Q: What surface of the target does this minibinder cover?

A: The target is an enoyl-CoA hydratase/isomerase family protein. The binder pairs its second strand with a target strand, backbone to backbone, and covers the neighbouring helices and loops. All structures and outcomes here are computed, with no experimental confirmation.

Q: Here is the target sequence: MCEALTAHPAVTIARVQGRAVGAGVGLALACDLRVGADTATFRLPELALGVPPAWGGLLPRLISEVGVARVRELILTARVFDAQEALGLSVLQRVVPQEELDDAVMAWAKPVLRRSAAALRVTKAMLNSLTAATRLADTSVFDPELLAAILTQQRAG

And here is the starting binder, our first working design: GPPRDPPSIDPVNYHDPDGEDRLFVFDFKGDYYLQLQSETFDPATDTTTIELLAFDFPDPDGERWRITIDIRPDRITARTER

Predicted structure:
């Protein structure tokens, strides 16, 4: 899903004000930098909906950012987690009161805008290459087939 | 609950007058579950299009929105519609 964002030559910032649920968590994780309001919440609800997480390659990134042990618990329980837990898991890099979100974004944007665009592009490519192992283990090519198999099993039940 | 502002993911493009892209910000608003529908690339326009369905998680049959994100090397735009 987010290869275009992950590989995008510009720096991307996710500014999270509300709930990031399902592919919303994945899309936020495709951004380089992530800040959320202290009232933001997150959930990976796919199993509660009776489907596997089919996020177009974002599960390996979630595992890379968070660690597989916690990812198992979040996915299997489909539980809500809040902004402070997201910070501890590195799903968010900063948490601020909602009224301070713009200032927090600008605190990151200002130094980034003073950087060489070429240096940023190369550095982002280097960072992505160092995490490329998660892309090699990416199972998203099977997502349509896995979803179809589960739905068929539920109907055959 | 009563209808609210539609869910949105609003990119902000920090345009570089020298033509060098450095920064985009994605503003995630709303309280809706997002489900990936498609991700397609059009080489004629160098554009990747991501389509997401947004709906109220406790009631997936409730109000629904489509969020479309167009990603180009020089510009990212998004729109939300019923």
């Amino acid at each position: 899903m987010c290869e275009a964002l992950t590989a995008h030559p510009a720096v991307t910032i996710a500014r999270v004000q509300g709930r990031a649920v399902g592919a919303g968590v994945g899309l936020a994780l495709a951004c380089d930098l992530r800040v959320g309001a202290d009232t933001a919440t997150f959930r990976l609800p796919e199993l509660a909906l009776g489907v596997p997480p089919a996020w177009g390659g974002l599960l390996p990134r979630l595992i890379s950012e968070v660690g597989v042990a916690r990812v198992r618990e979040l996915i299997l329980t489909a539980r809500v987690f809040d902004a402070q837990e997201a910070l501890g898991l590195s799903v968010l890099q900063r948490v601020v009161p909602q009224e301070e979100l713009d200032d927090a974004v600008m605190a990151w944007a200002k130094p980034v805008l003073r950087r060489s665009a070429a240096a940023l592009r190369v550095t982002k490519a280097m960072l992505n290459s160092l995490t490329a192992a998660t892309r090699l283990a990416d199972t998203s090519v099977f997502d349509p087939e896995l979803l179809a198999a589960i739905l068929t099993q539920q109907r055959a039940g | 609950g009563p209808p609210r502002d539609p869910p949105s993911i609003d990119p902000v493009n920090y345009h570089d007058p020298d033509g060098e892209d450095r920064l985009f910000v994605f503003d995630f608003k709303g309280d809706y579950y997002l489900q990936l529908q498609s991700e397609t690339f059009d080489p004629a326009t160098d554009t990747t299009t991501i389509e997401l369905l947004a709906f109220d998680f406790p009631d997936p049959d409730g109000e629904r929105w489509r969020i479309t994100i167009d990603i180009r090397p020089d510009r990212i735009t998004a729109r939300t519609e019923r």

Does changing the binder by Arg22→Leu undermine what it already does well?

A: No, it is predicted to keep pace, and the working design stands. Leucine loses arginine's contact with target Leu120 and its hydrogen bond to the target's Arg115 backbone. It still pairs with target Val11 and touches Leu113 and Ala117, which apparently suffices.

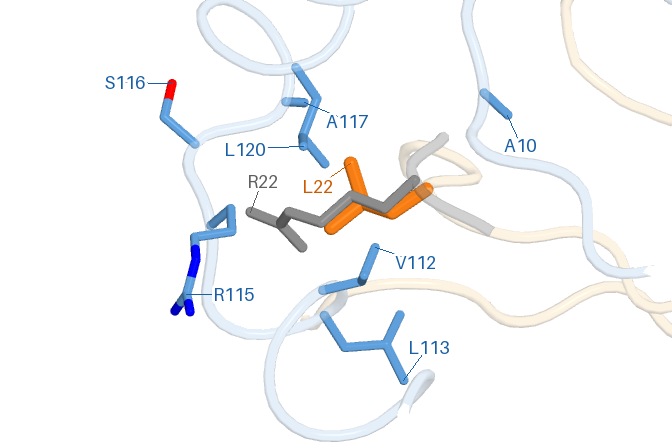
Arg22→Leu, with the old side chain gray, the new one orange, and target residues including Leu113, Arg115 and Ala117 blue. The close-ups each come from a single predicted structure, whose polar contacts are dashed; a bond that most other predictions lack is treated as absent in the text.

Q: How does Ile50→Glu rate: better, worse or equivalent?

A: Equivalent in the prediction, so it is not kept. On the fourth strand, isoleucine rests against target Met1, while glutamate only grazes Met1 and Cys2. That contact seems to matter little.

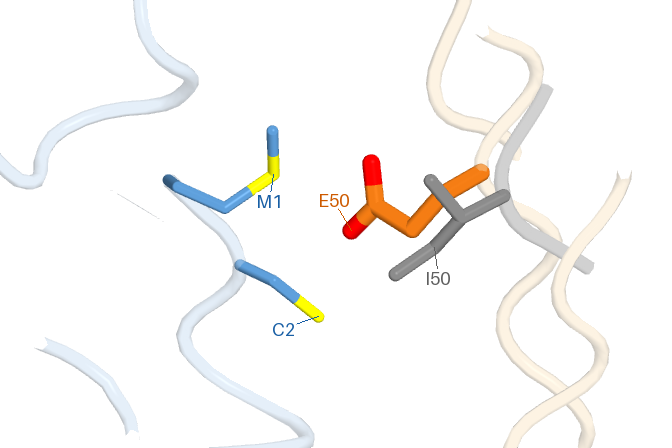
Ile50→Glu beside target Met1 and Cys2.

Q: Is the Phe26→Leu design a poorer binder?

A: No, it is predicted to bind better and becomes the working design. This second-strand position keeps its contacts with target Leu5 and Cys31 but loses Thr12, while binder Leu52 gains target Leu27. A nonpolar chain may fit here more comfortably than a ring.

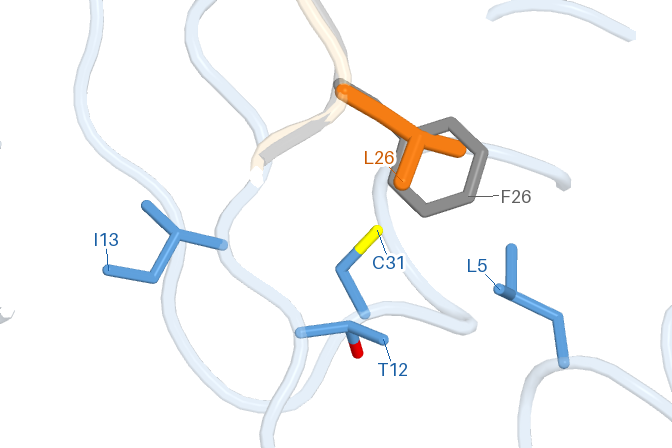
Phe26→Leu among target Leu5, Thr12 and Cys31.

Q: Does Leu26→Tyr with Tyr33→Lys outperform the working design?

A: No, it is predicted to underperform and is dropped. Tyrosine at 26 keeps leucine's partners. On the third strand, lysine loses target Gly22 and replaces a hydrogen bond to target Glu46 with a salt bridge. Restoring a ring at 26 may be the cost, but neither change is isolated.

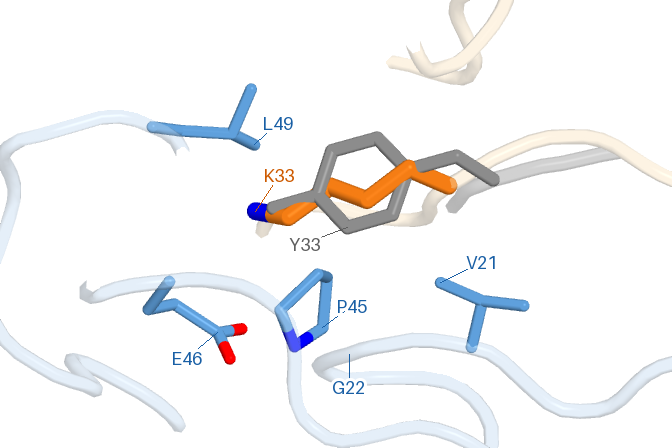
Tyr33→Lys near target Val21, Pro45, Glu46 and Leu49.

Q: Do Arg22→Met and Ile71→Val weaken the working design?

A: No, modelled binding holds level, and neither is adopted. Methionine only brushes the target, losing arginine's hydrogen bonds, while valine retains target Ala4 and Leu5. A new hydrogen bond from binder Asp21 to the target's Ala117 backbone may compensate.

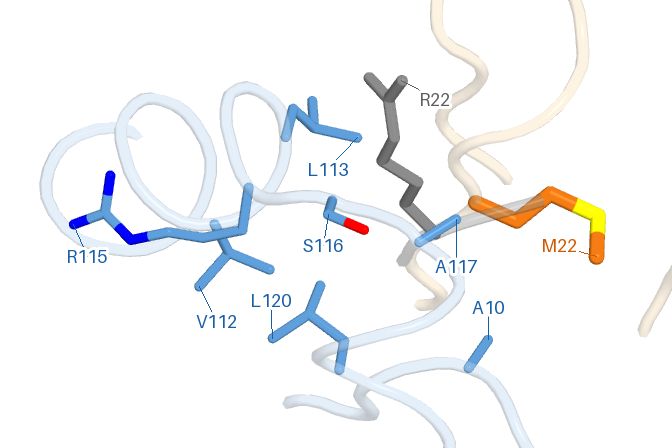
Arg22→Met near target Ala10, Leu113 and Arg115.

Q: Is Leu26→Ser better, worse or equivalent?

A: A worse binder by prediction, so leucine stays. Serine preserves the backbone hydrogen bonds to target Ile13 and Arg15 but loses the contacts with target Leu5 and Cys31. It is probably too small and polar for that patch.

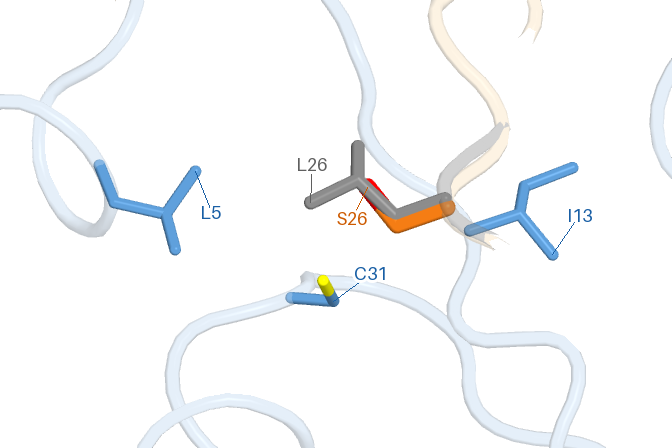
Leu26→Ser beside target Leu5, Ile13 and Cys31.

Q: Do Phe24→Leu and Phe28→Leu make a poorer binder?

A: Yes, predicted binding is poorer, and both are dropped. Position 24 keeps its partners and adds target Thr12, whereas position 28 loses target Ala14 and Leu27. That suggests a need for bulk at 28, though the pair leaves the blame uncertain.

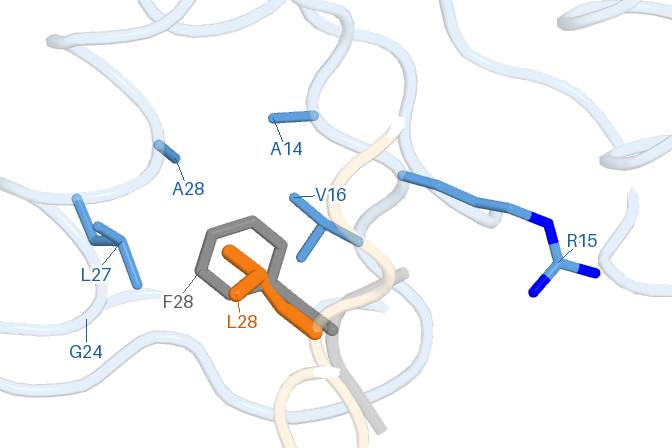
Phe28→Leu among target Ala14, Val16, Leu27 and Ala28.

Q: Does Asp27→Thr outperform the working design?

A: Yes, it is predicted to, and it carries forward. Threonine still lies against target Arg15, giving up aspartate's salt bridge there and a hydrogen bond to target Gln17. Binder Phe28 gains a backbone hydrogen bond with target Gly18. Threonine favors strands, so it may steady the pairing.

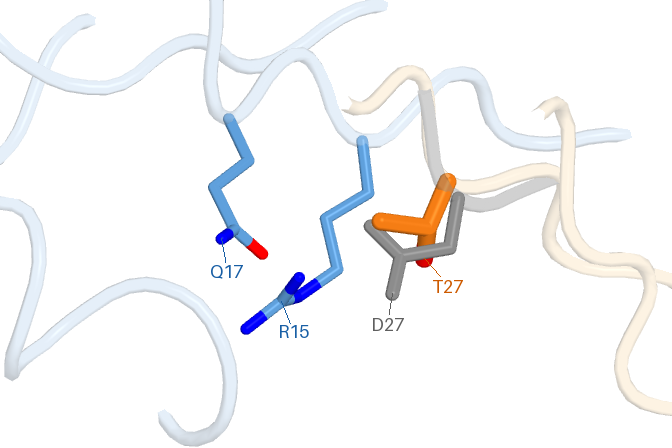
Asp27→Thr beside target Arg15 and Gln17.

Q: Do Asp21→Pro and Phe24→Ile undermine that design?

A: No, they build on it in the prediction, and both are kept. Loop position 21 hardly meets the target either way. Isoleucine loses target His8 but retains Ala10 and the backbone bonds to target Val11 and Ile13. The contacts don't explain the gain; proline might stiffen the loop, or isoleucine support the strand.

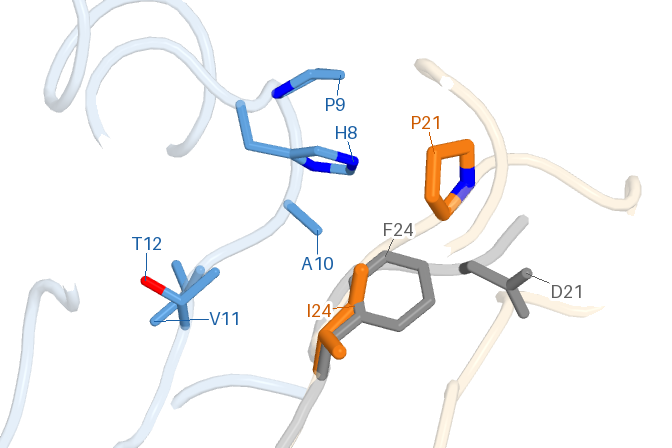
Asp21→Pro and Phe24→Ile near target His8, Pro9 and Ala10.

Q: How about Arg22→Val with Asp31→Pro: better, worse or equivalent?

A: Computed binding is equivalent, so the working design stands. Valine keeps the pairing with target Val11 and trades Ala117 for Val112, losing arginine's other hydrogen bonds. Proline still touches target Arg19, without aspartate's backbone hydrogen bond. Those bonds appear dispensable.

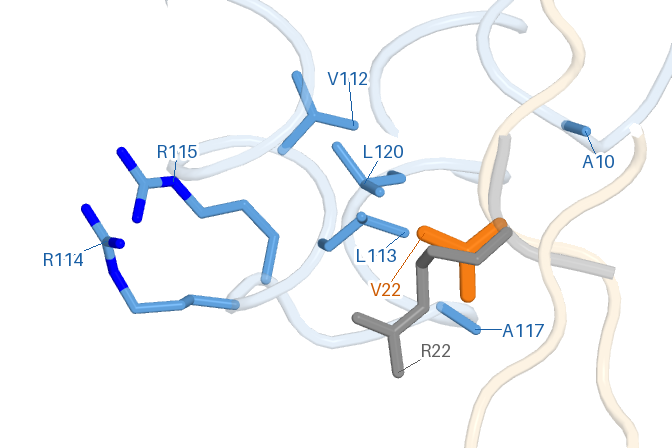
Arg22→Val near target Val112, Leu113 and Ala117.

Q: Is the Phe57→Glu design a poorer binder?

A: No, it is predicted to be equivalent, and is not adopted. In this loop, phenylalanine lies against target Arg43, Pro45 and Leu49. Glutamate keeps the last and forms salt bridges with target Arg19 and Arg43, plausibly an even trade.

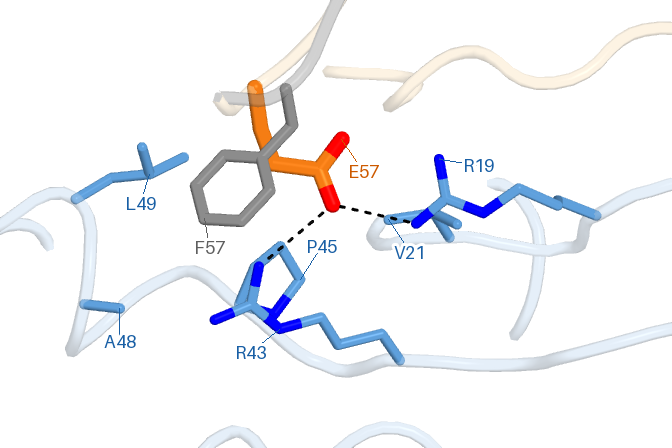
Phe57→Glu among target Arg19, Arg43 and Leu49.

Q: Does Tyr33→Val beat the working design?

A: No, they are expected to bind alike, so tyrosine stays. Valine holds target Val21 and Pro45 but loses Gly22, Glu46 and Leu49. Binder Phe55 picks up target Leu49, perhaps covering the loss.

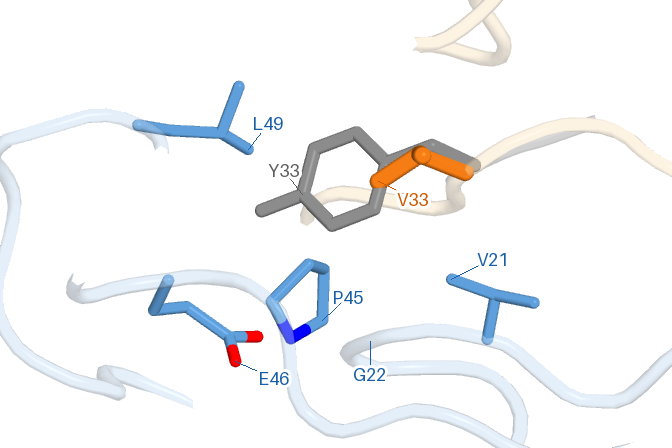
Tyr33→Val near target Val21, Pro45 and Glu46.

Q: Do Ile71→Glu and Ile76→Ser undermine the interface?

A: Yes, predicted binding is far worse, and both are dropped. Glutamate keeps target Ala4 and adds Leu5, placing a charge against nonpolar side chains. Serine loses isoleucine's contact with target His8. Either could be responsible, and both might also unsettle the binder's own sheet.

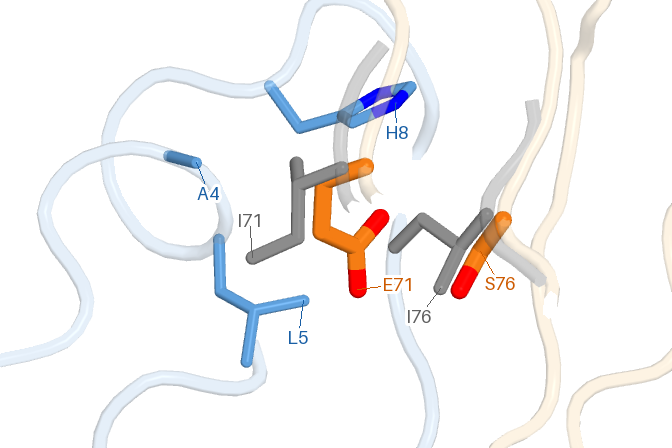
Ile71→Glu and Ile76→Ser beside target Ala4, Leu5 and His8.

Q: Where does Leu26→Glu fall: better, worse or equivalent?

A: Worse, as modelled, so leucine remains. The backbone pairing survives, but the contact with target Leu5 goes. As with serine, a polar group seems ill suited to this greasy spot.

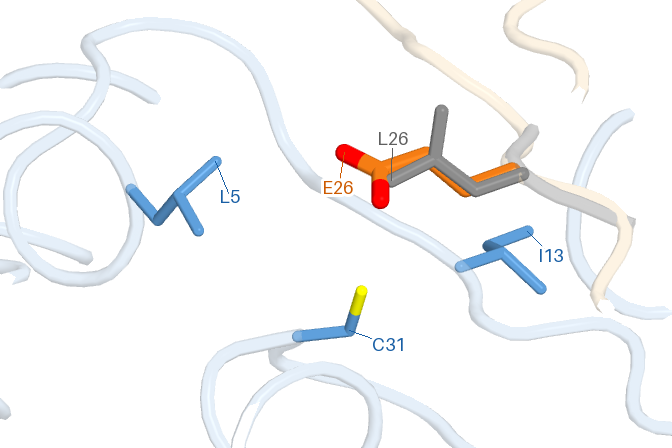
Leu26→Glu near target Leu5, Ile13 and Cys31.

Q: Is a design with Leu23→Gln and Tyr33→Ile a poorer binder?

A: Yes, it is predicted to be poorer and is set aside. Glutamine still touches the target helix at Ala109 and Leu113 but leaves the target strand's Val11 and Ile13. Isoleucine retains only target Val21. Since valine is tolerated at 33, position 23 is the likelier cause, though that is unproven.

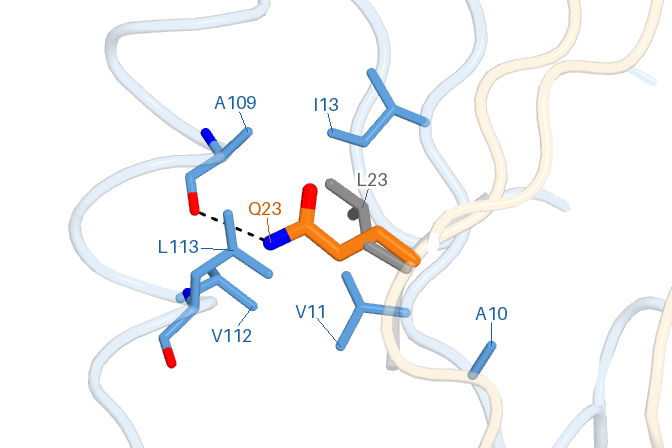
Leu23→Gln among target Val11, Ile13, Ala109 and Leu113.

Q: Does Leu26→Met with Pro73→Arg outperform the working design?

A: No, they perform alike in the prediction, and neither is kept. Methionine, also nonpolar and without a ring, preserves the contact with target Leu5. Proline skims target His8 and Pro9, while arginine sits near the like charge of target Arg121, with no evident net cost.

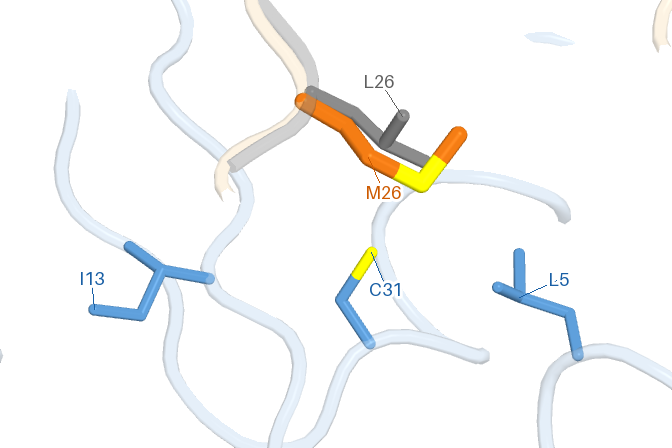
Leu26→Met beside target Leu5, Ile13 and Cys31.

Q: Do Glu20→Asp and Phe28→Val undercut the working design?

A: Yes, predicted binding falls, and both are dropped. Position 20 only grazes target Arg121 either way. Valine loses the ring's contacts with target Ala14, Val16, Leu27 and Ala28, plus backbone bonds to target Gln17 and Gly18, making it the probable cause.

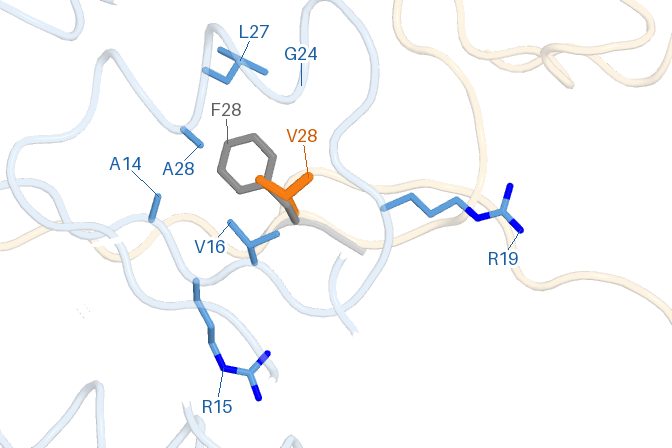
Phe28→Val among target Ala14, Val16, Leu27 and Ala28.

Q: Which design ranks best overall?

A: The one carrying Asp21→Pro, Phe24→Ile, Phe26→Leu and Asp27→Thr. It is predicted to bind far better than the start, with a confidently modelled interface.

Its sequence is: GPPRDPPSIDPVNYHDPDGEPRLIVLTFKGDYYLQLQSETFDPATDTTTIELLAFDFPDPDGERWRITIDIRPDRITARTER

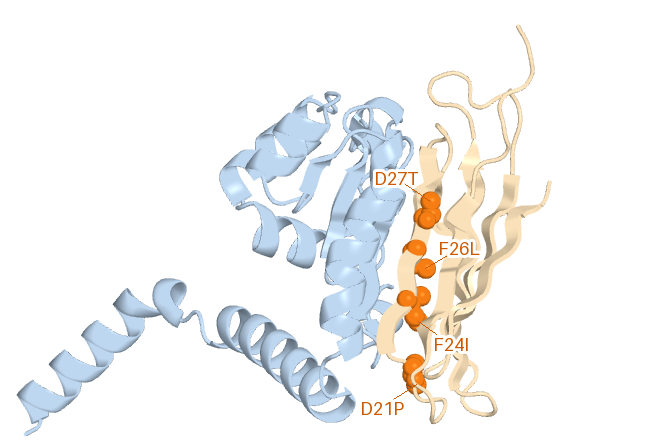
The final complex, with the target pale blue, the binder pale orange and side chains that differ from the start as orange spheres.

Q: What does this target want from a binder?

A: The predictions favor a binder strand paired along the target from Val11 to Gly18. Binder position 26 does best with a medium nonpolar side chain, leucine or probably methionine, against target Leu5. Threonine is preferred to aspartate at 27, and proline at 21 with isoleucine at 24 helps as a pair.

Paired changes suggest keeping binder Leu23 between the target's strand and helix, the large Phe28 ring against target Val16 and Leu27, and nonpolar residues at binder positions 71 and 76. Binder positions 22, 33, 50 and 57 are more forgiving. The predictions argue against rings or polar groups at 26, smaller side chains at 28, and above all making 71 and 76 polar together.